Target, a DUF452 family protein from Cetobacterium: MHLILFFNGWGMDSNIVENLTYDDCFEVHCLNYPYIVNNLDFSKYKKIYVIGWSFGVYYASKFLLENKELNCSSIAINGVPYIIGKYGISSKMFRFTLETLSLDNLKKFYTNMELPLEYFCKTPNLNKLKTELENILYNSPNNHYTFDKVFLGEHDRIIPYSKQLKFYEKEASTIITLQCSHYPFNVIKSWRDIIGKENEF

Starting nanobody (VHH): EVQLVESGGGLVQPGGSLRLSCAASGGTSDILAMGWFRQAPGKEREFVAAINWNLGVTAYADSVKGRFTISADNSKNTAYLQMNSLKPEDTAVYYCAKKDYYLKIDWGQGTLVTVSS

In silico complex, binder last:
Amino acid sequence: MHLILFFNGWGMDSNIVENLTYDDCFEVHCLNYPYIVNNLDFSKYKKIYVIGWSFGVYYASKFLLENKELNCSSIAINGVPYIIGKYGISSKMFRFTLETLSLDNLKKFYTNMELPLEYFCKTPNLNKLKTELENILYNSPNNHYTFDKVFLGEHDRIIPYSKQLKFYEKEASTIITLQCSHYPFNVIKSWRDIIGKENEF
Amino acid sequence: EVQLVESGGGLVQPGGSLRLSCAASGGTSDILAMGWFRQAPGKEREFVAAINWNLGVTAYADSVKGRFTISADNSKNTAYLQMNSLKPEDTAVYYCAKKDYYLKIDWGQGTLVTVSS
């Protein structure tokens, strides 16, 4: 049995990864804000994969730093463990997004990330979404963590590809560029697309 | 039923180039990866190159890095192996492989590559 801890993006629910193909060897936990990893006996898993997408990359890095003795593979997708700043979103832009958060602007966010309409939240809890951004702003989450593998969408308009590349090119991470925007699951179709090592065919 | 048809093998002088093709048919909606292996006379089959079907991520055996390039045309369900700067030790039967999402591997019949002066 292999464990997948997937640290989800802001404004998403677990349906975002429900269609990824896997076999019965995977136990998948999709984590959303506040990203609490429930009591798991990690010793029962042959392999453990910690995967973050978007803001989930920061929270995955936090979990990994709090669990340094855990033998696992770490993977980032379209995100940096440095949400606000030089390699992420500017402080001014983040505050503007928070202060102008509305149903209309949430729809623009979904459109700019190229989210398929089926995943648009029809009845979003704007107060909860705002609280999540406020927590990020006031805690100023900034971790330095070297992920084993990183997937970067070449057309990412939410966290620009060039900023993410500048962060990761200084790390020992394996960098894989995808032909996608911030939403990567139009090209990623299975968990094995994410965790696979091609030299182990 | 999956079918893998290799082509492009032949005789070539050292330093020459060949391009192998592998066209997949039947059960092509579940391709996780395509790859090339080779088997020289008296040796075990060895990994040469692989490409992840959806993502285009590639991997190579150390002995071929910088000389061989794997690529894919997903619209034609075809993988290619461009082999440059060929050496006598590259002489082998080259096999195409397809791995599906359940990790089942299907093999082609092989195509002979001979590198000889």
């Amino acid at each position: 049995m292999h464990l997948i801890l997937f640290f989800n993006g802001w404004g998403m629910d677990s349906n975002i990864v429900e269609n990824l193909t896997y076999d019965d060897c995977f136990e998948v936990h999709c984590l959303n804000y506040p990203y609490i990893v429930n009591n798991l006996d990690f010793s029962k898993y042959k392999k453990i994969y910690v995967i973050g997408w978007s803001f989930g990359v920061y929270y995955a890095s936090k979990f990994l730093l709090e669990n340094k003795e855990l033998n696992c593979s770490s993977i980032a997708i379209n995100g940096v463990p440095y949400i606000i700043g030089k390699y992420g979103i500017s402080s001014k832009m983040f505050r503007f997004t928070l202060e102008t958060l509305s149903l209309d602007n949430l729809k623009k966010f979904y459109t700019n990330m190229e989210l398929p309409l089926e995943y648009f939240c029809k009845t979003p809890n704007l107060n909860k979404l705002k609280t999540e951004l406020e927590n990020i702003l006031y805690n100023s989450p900034n971790n330095h963590y070297t992920f084993d593998k990183v997937f970067l969408g070449e057309h990412d308009r939410i966290i620009p590809y060039s900023k993410q590349l500048k962060f990761y090119e200084k790390e020992a991470s394996t960098i894989i560029t995808l032909q996608c925007s911030h939403y990567p699951f139009n090209v990623i179709k299975s968990w094995r697309d994410i965790i696979g090592k091609e030299n182990e065919f | 039923e999956v079918q893998l048809v290799e082509s492009g093998g032949g005789l070539v002088q050292p330093g020459g180039s060949l391009r192998l093709s592998c066209a997949a048919s039947g059960g092509t909606s579940d391709i996780l990866a395509m790859g090339w292996f080779r088997q020289a006379p008296g040796k075990e089959r060895e990994f040469v190159a692989a490409i992840n079907w959806n993502l285009g991520v590639t991997a190579y055996a150390d002995s071929v890095k910088g000389r061989f390039t794997i690529s894919a045309d997903n619209s034609k369900n075809t993988a290619y192996l461009q082999m440059n700067s060929l050496k006598p030790e590259d002489t082998a039967v080259y096999y195409c492989a397809k791995k599906d999402y359940y990790l089942k591997i299907d093999w082609g019949q092989g195509t002979l590559v001979t590198v000889s002066s």

The site lies mostly near the target's C-terminus. The target's last residue, F201, sits among binder A33, F37, F47, A50, A97, K99 and I105. Nearby, helical R192 and D193 of the target meet the binder's CDR loops, and strand residues F151 and L178 form a hydrophobic patch with V187 and I188. Numbering is sequential along each chain, not an antibody scheme. All structures and outcomes here are model predictions, with no experiment behind them.

Per the model, binding after L32N/N52Y drops sharply from the starting level. Binder L32 in CDR1 rests against target R192, and N52 in CDR2 only grazes target D193. The mutant has no reliable pose. Losing a nonpolar contact or crowding in a ring could each be responsible, and the pair doesn't separate them.

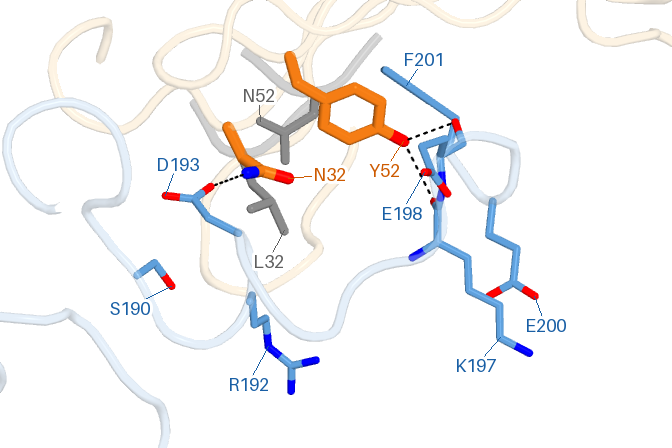
L32N/N52Y near target R192, D193 and E198, with old side chains in gray, new ones in orange and target residues in blue. Each close-up shows one of several predicted models, with close polar atoms joined by dashes; the text follows the consensus of the predictions, so the two can differ.

L55I comes out as probably tighter than the start. The CDR2 leucine touches target F151, L178, V187, I188 and D193, while isoleucine keeps just L178 and D193, and binder I105 loses target F201. A shrinking footprint doesn't explain a gain, though the β-branched side chain might suit the loop's shape. This becomes the working design.

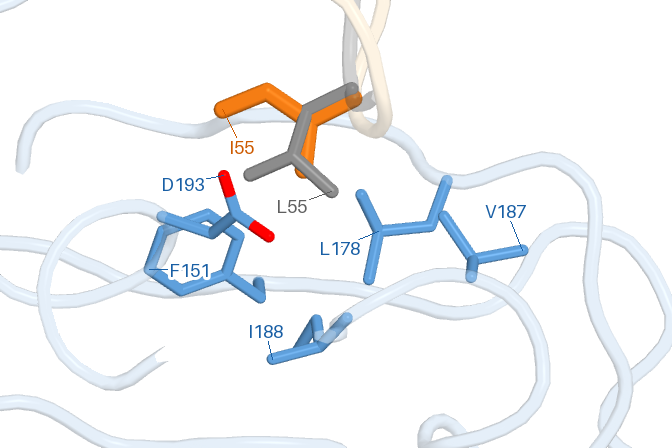
L55I with target F151, L178, V187, I188 and D193.

Per the model, N52E probably lowers affinity a great deal. The asparagine's light touch on target D193 gives way to a complex that can't be placed with confidence. A likely reason is that glutamate brings a negative charge up to that aspartate.

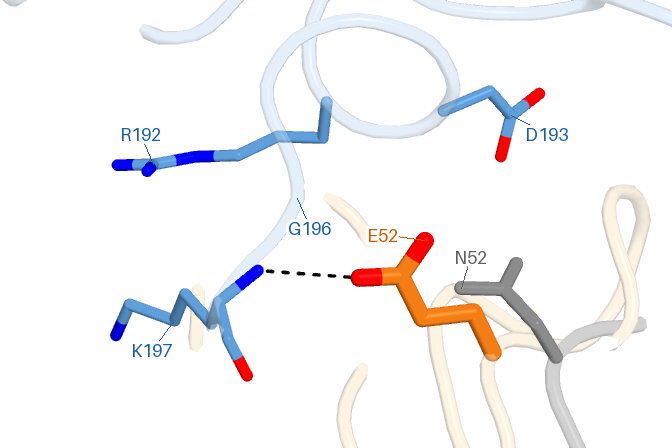
N52E near target R192, D193, G196 and K197.

G35I seems, in the prediction, to leave affinity about where it is. However, the nanobody docks differently: the CDR1 glycine brushes target F201, whereas isoleucine brushes target E69. The tie therefore doesn't show that the original interface has room for isoleucine. The working design keeps glycine.

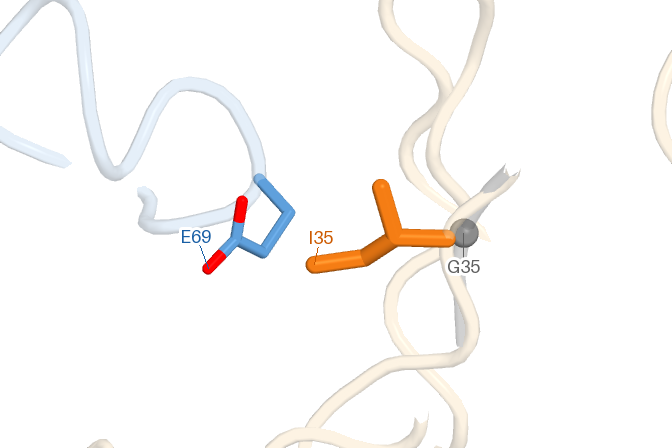
G35I and target E69, with the old binder overlaid on the new pose.

The L103D mutant's affinity is estimated to be higher than the working design's. In CDR3, leucine merely leans on target R192, while aspartate forms a salt bridge with it, which plausibly accounts for the gain. Binder L32 and A33 also pick up target E200, and F47 picks up target N199, although binder K99 loses a hydrogen bond to the target's F201 backbone. D103 is carried forward.

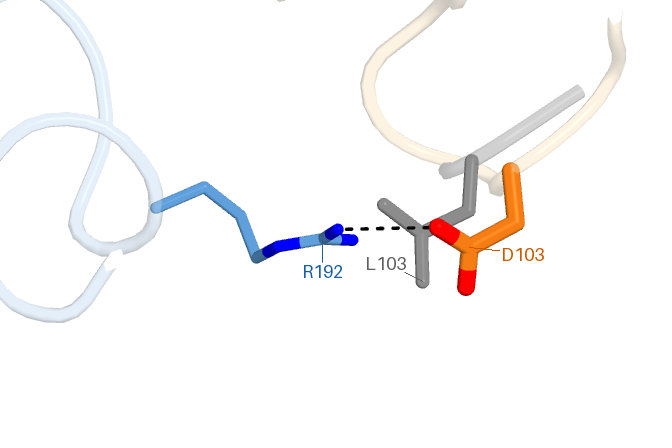
L103D beside target R192.

Per the model, binding after A33L goes down. The CDR1 alanine contacts target E200 and F201, and leucine swaps E200 for E198. Binder N52 gains a hydrogen bond to target D193, but binder L32 loses E200 and I55 loses D193. The extra bulk appears to shift its neighbors at a net cost, so the mutation is dropped.

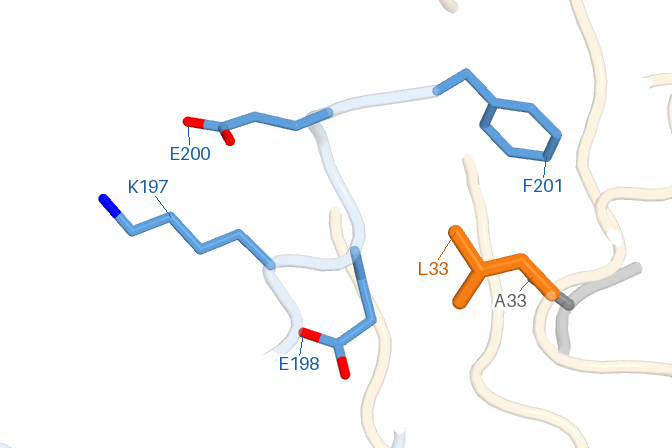
A33L among target K197, E198, E200 and F201.

V57S registers as probably much looser than the working design. The CDR2 valine lies against target I176 and E198. Serine hydrogen-bonds to E198 but gives up I176, and binder L32 and A33 both lose target E200. A new hydrogen bond, which has to compete with water, seems poor compensation for that nonpolar packing.

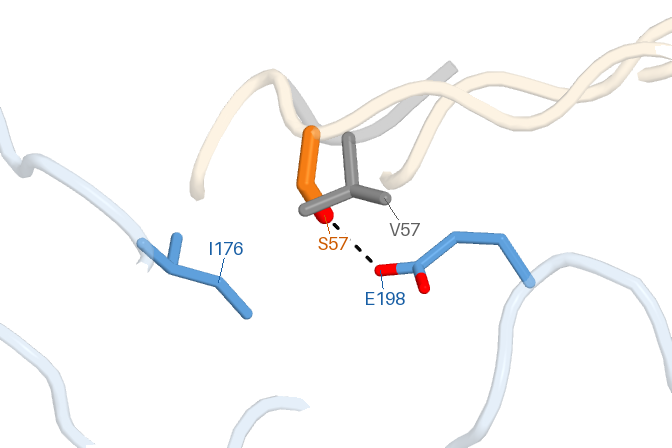
V57S with target I176 and E198.

Per the model, A33V probably weakens affinity severely. Valine keeps alanine's contact with target F201 but loses E200, as does binder K99. Unlike leucine, it doesn't reach target E198 in exchange, and branching so close to the backbone may fit badly here.

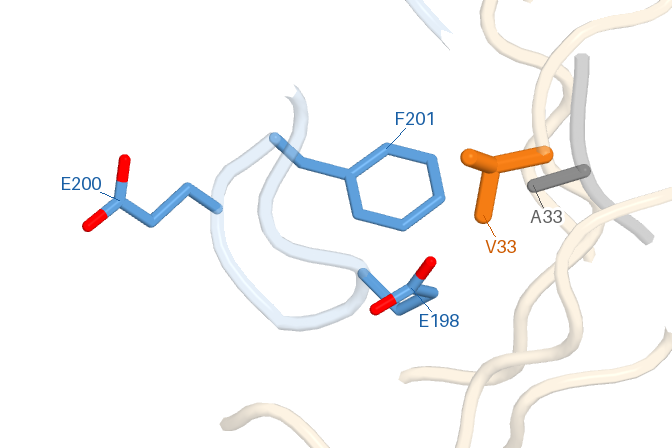
A33V near target E198, E200 and F201.

L32Y/A33L is predicted to enhance affinity. Tyrosine retains L32's packing on target R192, gives up E200 and adds a hydrogen bond to the R192 backbone. L33 again covers target E198 and F201. Binder N52 now hydrogen-bonds to target D193 in place of N54, Y101 reaches target K189, and I55 loses a contact with target F151.

Since A33L alone is unfavorable on this same background, the tyrosine makes the difference, perhaps through its backbone hydrogen bond. Whether it needs L33 is unknown, as L32Y is never tried alone. Both join the working design.

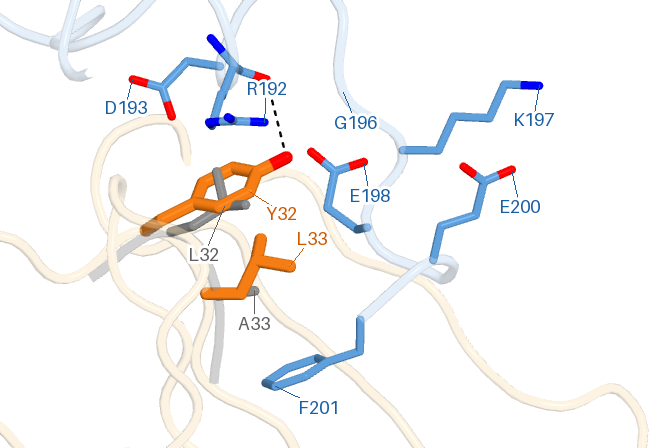
L32Y/A33L with target R192, D193, E198, E200 and F201.

The I55L mutant's affinity is estimated to be lower than the working design's. Leucine keeps isoleucine's contacts with target L178, I188 and D193 and adds V187, but binder N54 and Y101 both let go of target K189. Isoleucine is thus preferred on both backgrounds despite touching less, possibly because it positions the surrounding residues better.

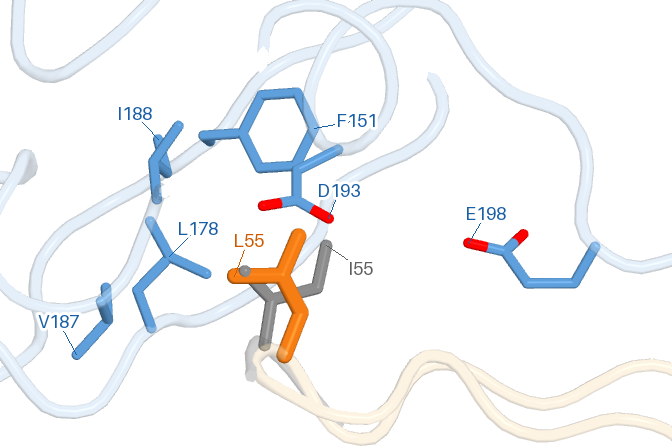
I55L with target F151, L178, V187, I188 and D193.

Per the model, binding after L33I falls steeply. Both isomers touch target E198 and F201, yet with isoleucine binder A50 loses F201 and Y101 loses target K189. Taken with the valine result, this suggests that β-branching at position 33 disturbs the fit around F201.

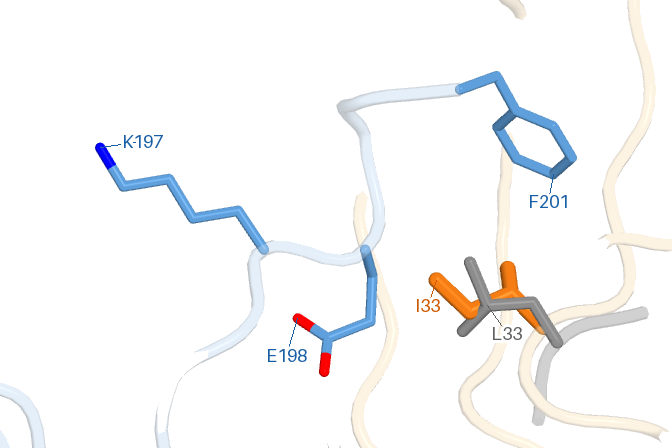
L33I beside target K197, E198 and F201.

N54I comes out as probably far looser than the working design. The CDR2 asparagine rests on target K189, and with isoleucine no dependable pose emerges, so there are no new contacts to read. A branched hydrophobe may suit neither the charged surroundings nor the loop's backbone, where asparagine allows conformations that isoleucine resists.

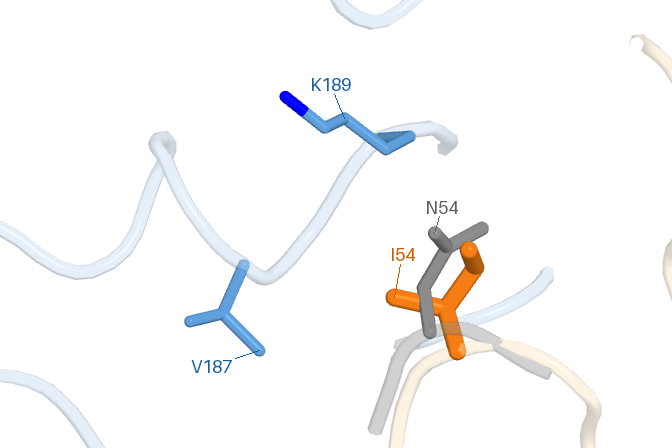
N54I near target V187 and K189.

Per the model, Y101P probably reduces affinity. This CDR3 tyrosine spans target Y22, K189, S190, R192 and D193 and hydrogen-bonds to D193. Proline preserves the hydrogen bond from the binder's backbone to R192, but otherwise packs only against target T21 and S190. Binder N52 and N54 gain hydrogen bonds to target E198 and D193 respectively, apparently too little to replace the ring and its hydroxyl.

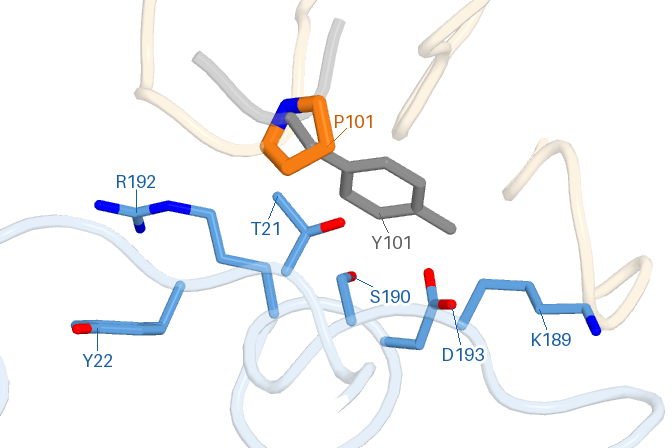
Y101P with target T21, Y22, K189, S190, R192 and D193.

G35S is expected to diminish affinity greatly. Serine presses on target F201 where glycine hardly reaches it, binder A59 loses target N199, and binder K99 ends up near the like-charged target R192. Given that isoleucine here changes the pose, I'd infer that this binding mode needs the space glycine leaves for F201.

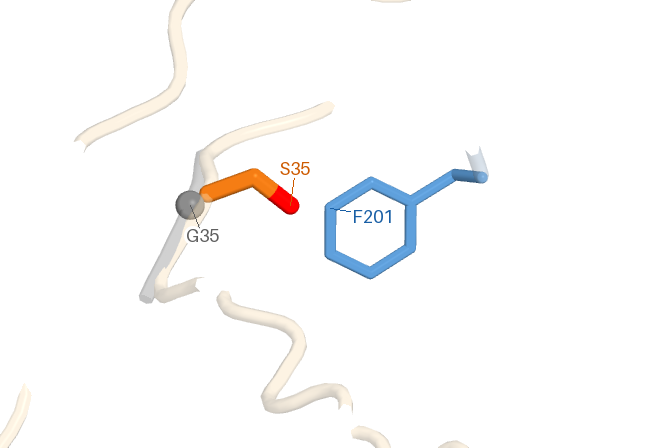
G35S beside target F201.

The Y32L/Y102I mutant's affinity is estimated to be far below the working design's. L32 still touches target R192 but cannot make tyrosine's hydrogen bond to its backbone. In CDR3, Y102 lies against target Y22, while isoleucine finds no stable partner. Binder Y101 also loses target K189 and D193, with N54 taking over the D193 hydrogen bond. The result agrees with the earlier evidence for Y32, but the cost can't be divided between the mutations.

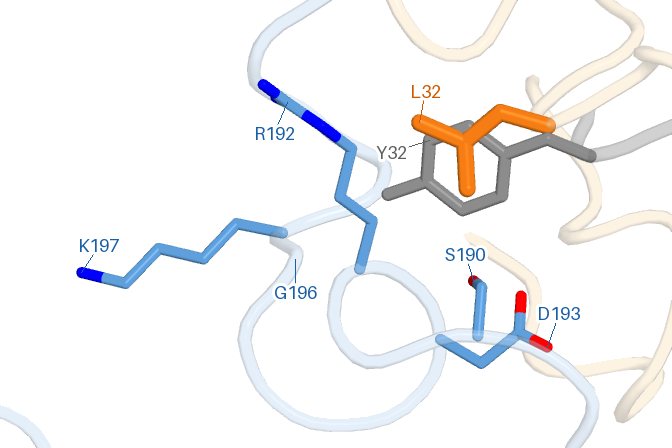
The Y32L mutation with target S190, R192, D193, G196 and K197.

The best design overall is L32Y/A33L/L55I/L103D, with a confidently modelled interface and predicted binding far stronger than the start's.

Its sequence: EVQLVESGGGLVQPGGSLRLSCAASGGTSDIYLMGWFRQAPGKEREFVAAINWNIGVTAYADSVKGRFTISADNSKNTAYLQMNSLKPEDTAVYYCAKKDYYDKIDWGQGTLVTVSS

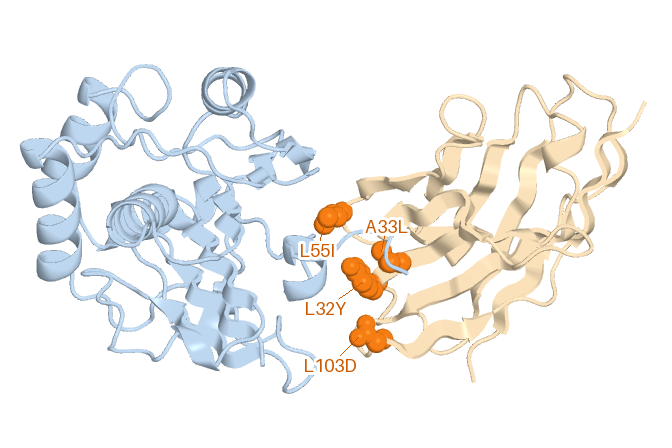
The final complex, with the target in pale blue, the binder in pale orange and side chains that differ from the start as orange spheres.

For this target, the predictions favor engaging R192 from several directions: an aspartate at binder 103 for its charge, a tyrosine at 32 for packing and a backbone hydrogen bond, and the binder's own backbone at 101. Around target D193 and K189, they favor the hydrogen-bonding tyrosine at 101 and neutral asparagines at 52 and 54. Y102 covers target Y22, though its contribution is never isolated.

Target F201 is modelled in a largely nonpolar pocket formed by binder L33, F37, A50, A97, K99 and I105, with glycine at 35 leaving room. Leucine at 33 is supported only alongside Y32. On the target's strands, the preference is for branched hydrophobes, with isoleucine at 55 against L178 and valine at 57 against I176.

The predictions argue against an acid at 52, β-branching at 33, any side chain at 35 in this pose, isoleucine at 54, serine at 57 and proline at 101. They also caution against judging a mutation by an added contact alone, since leucine at 55 and serine at 35 each touch more of the target and are predicted to bind it less well.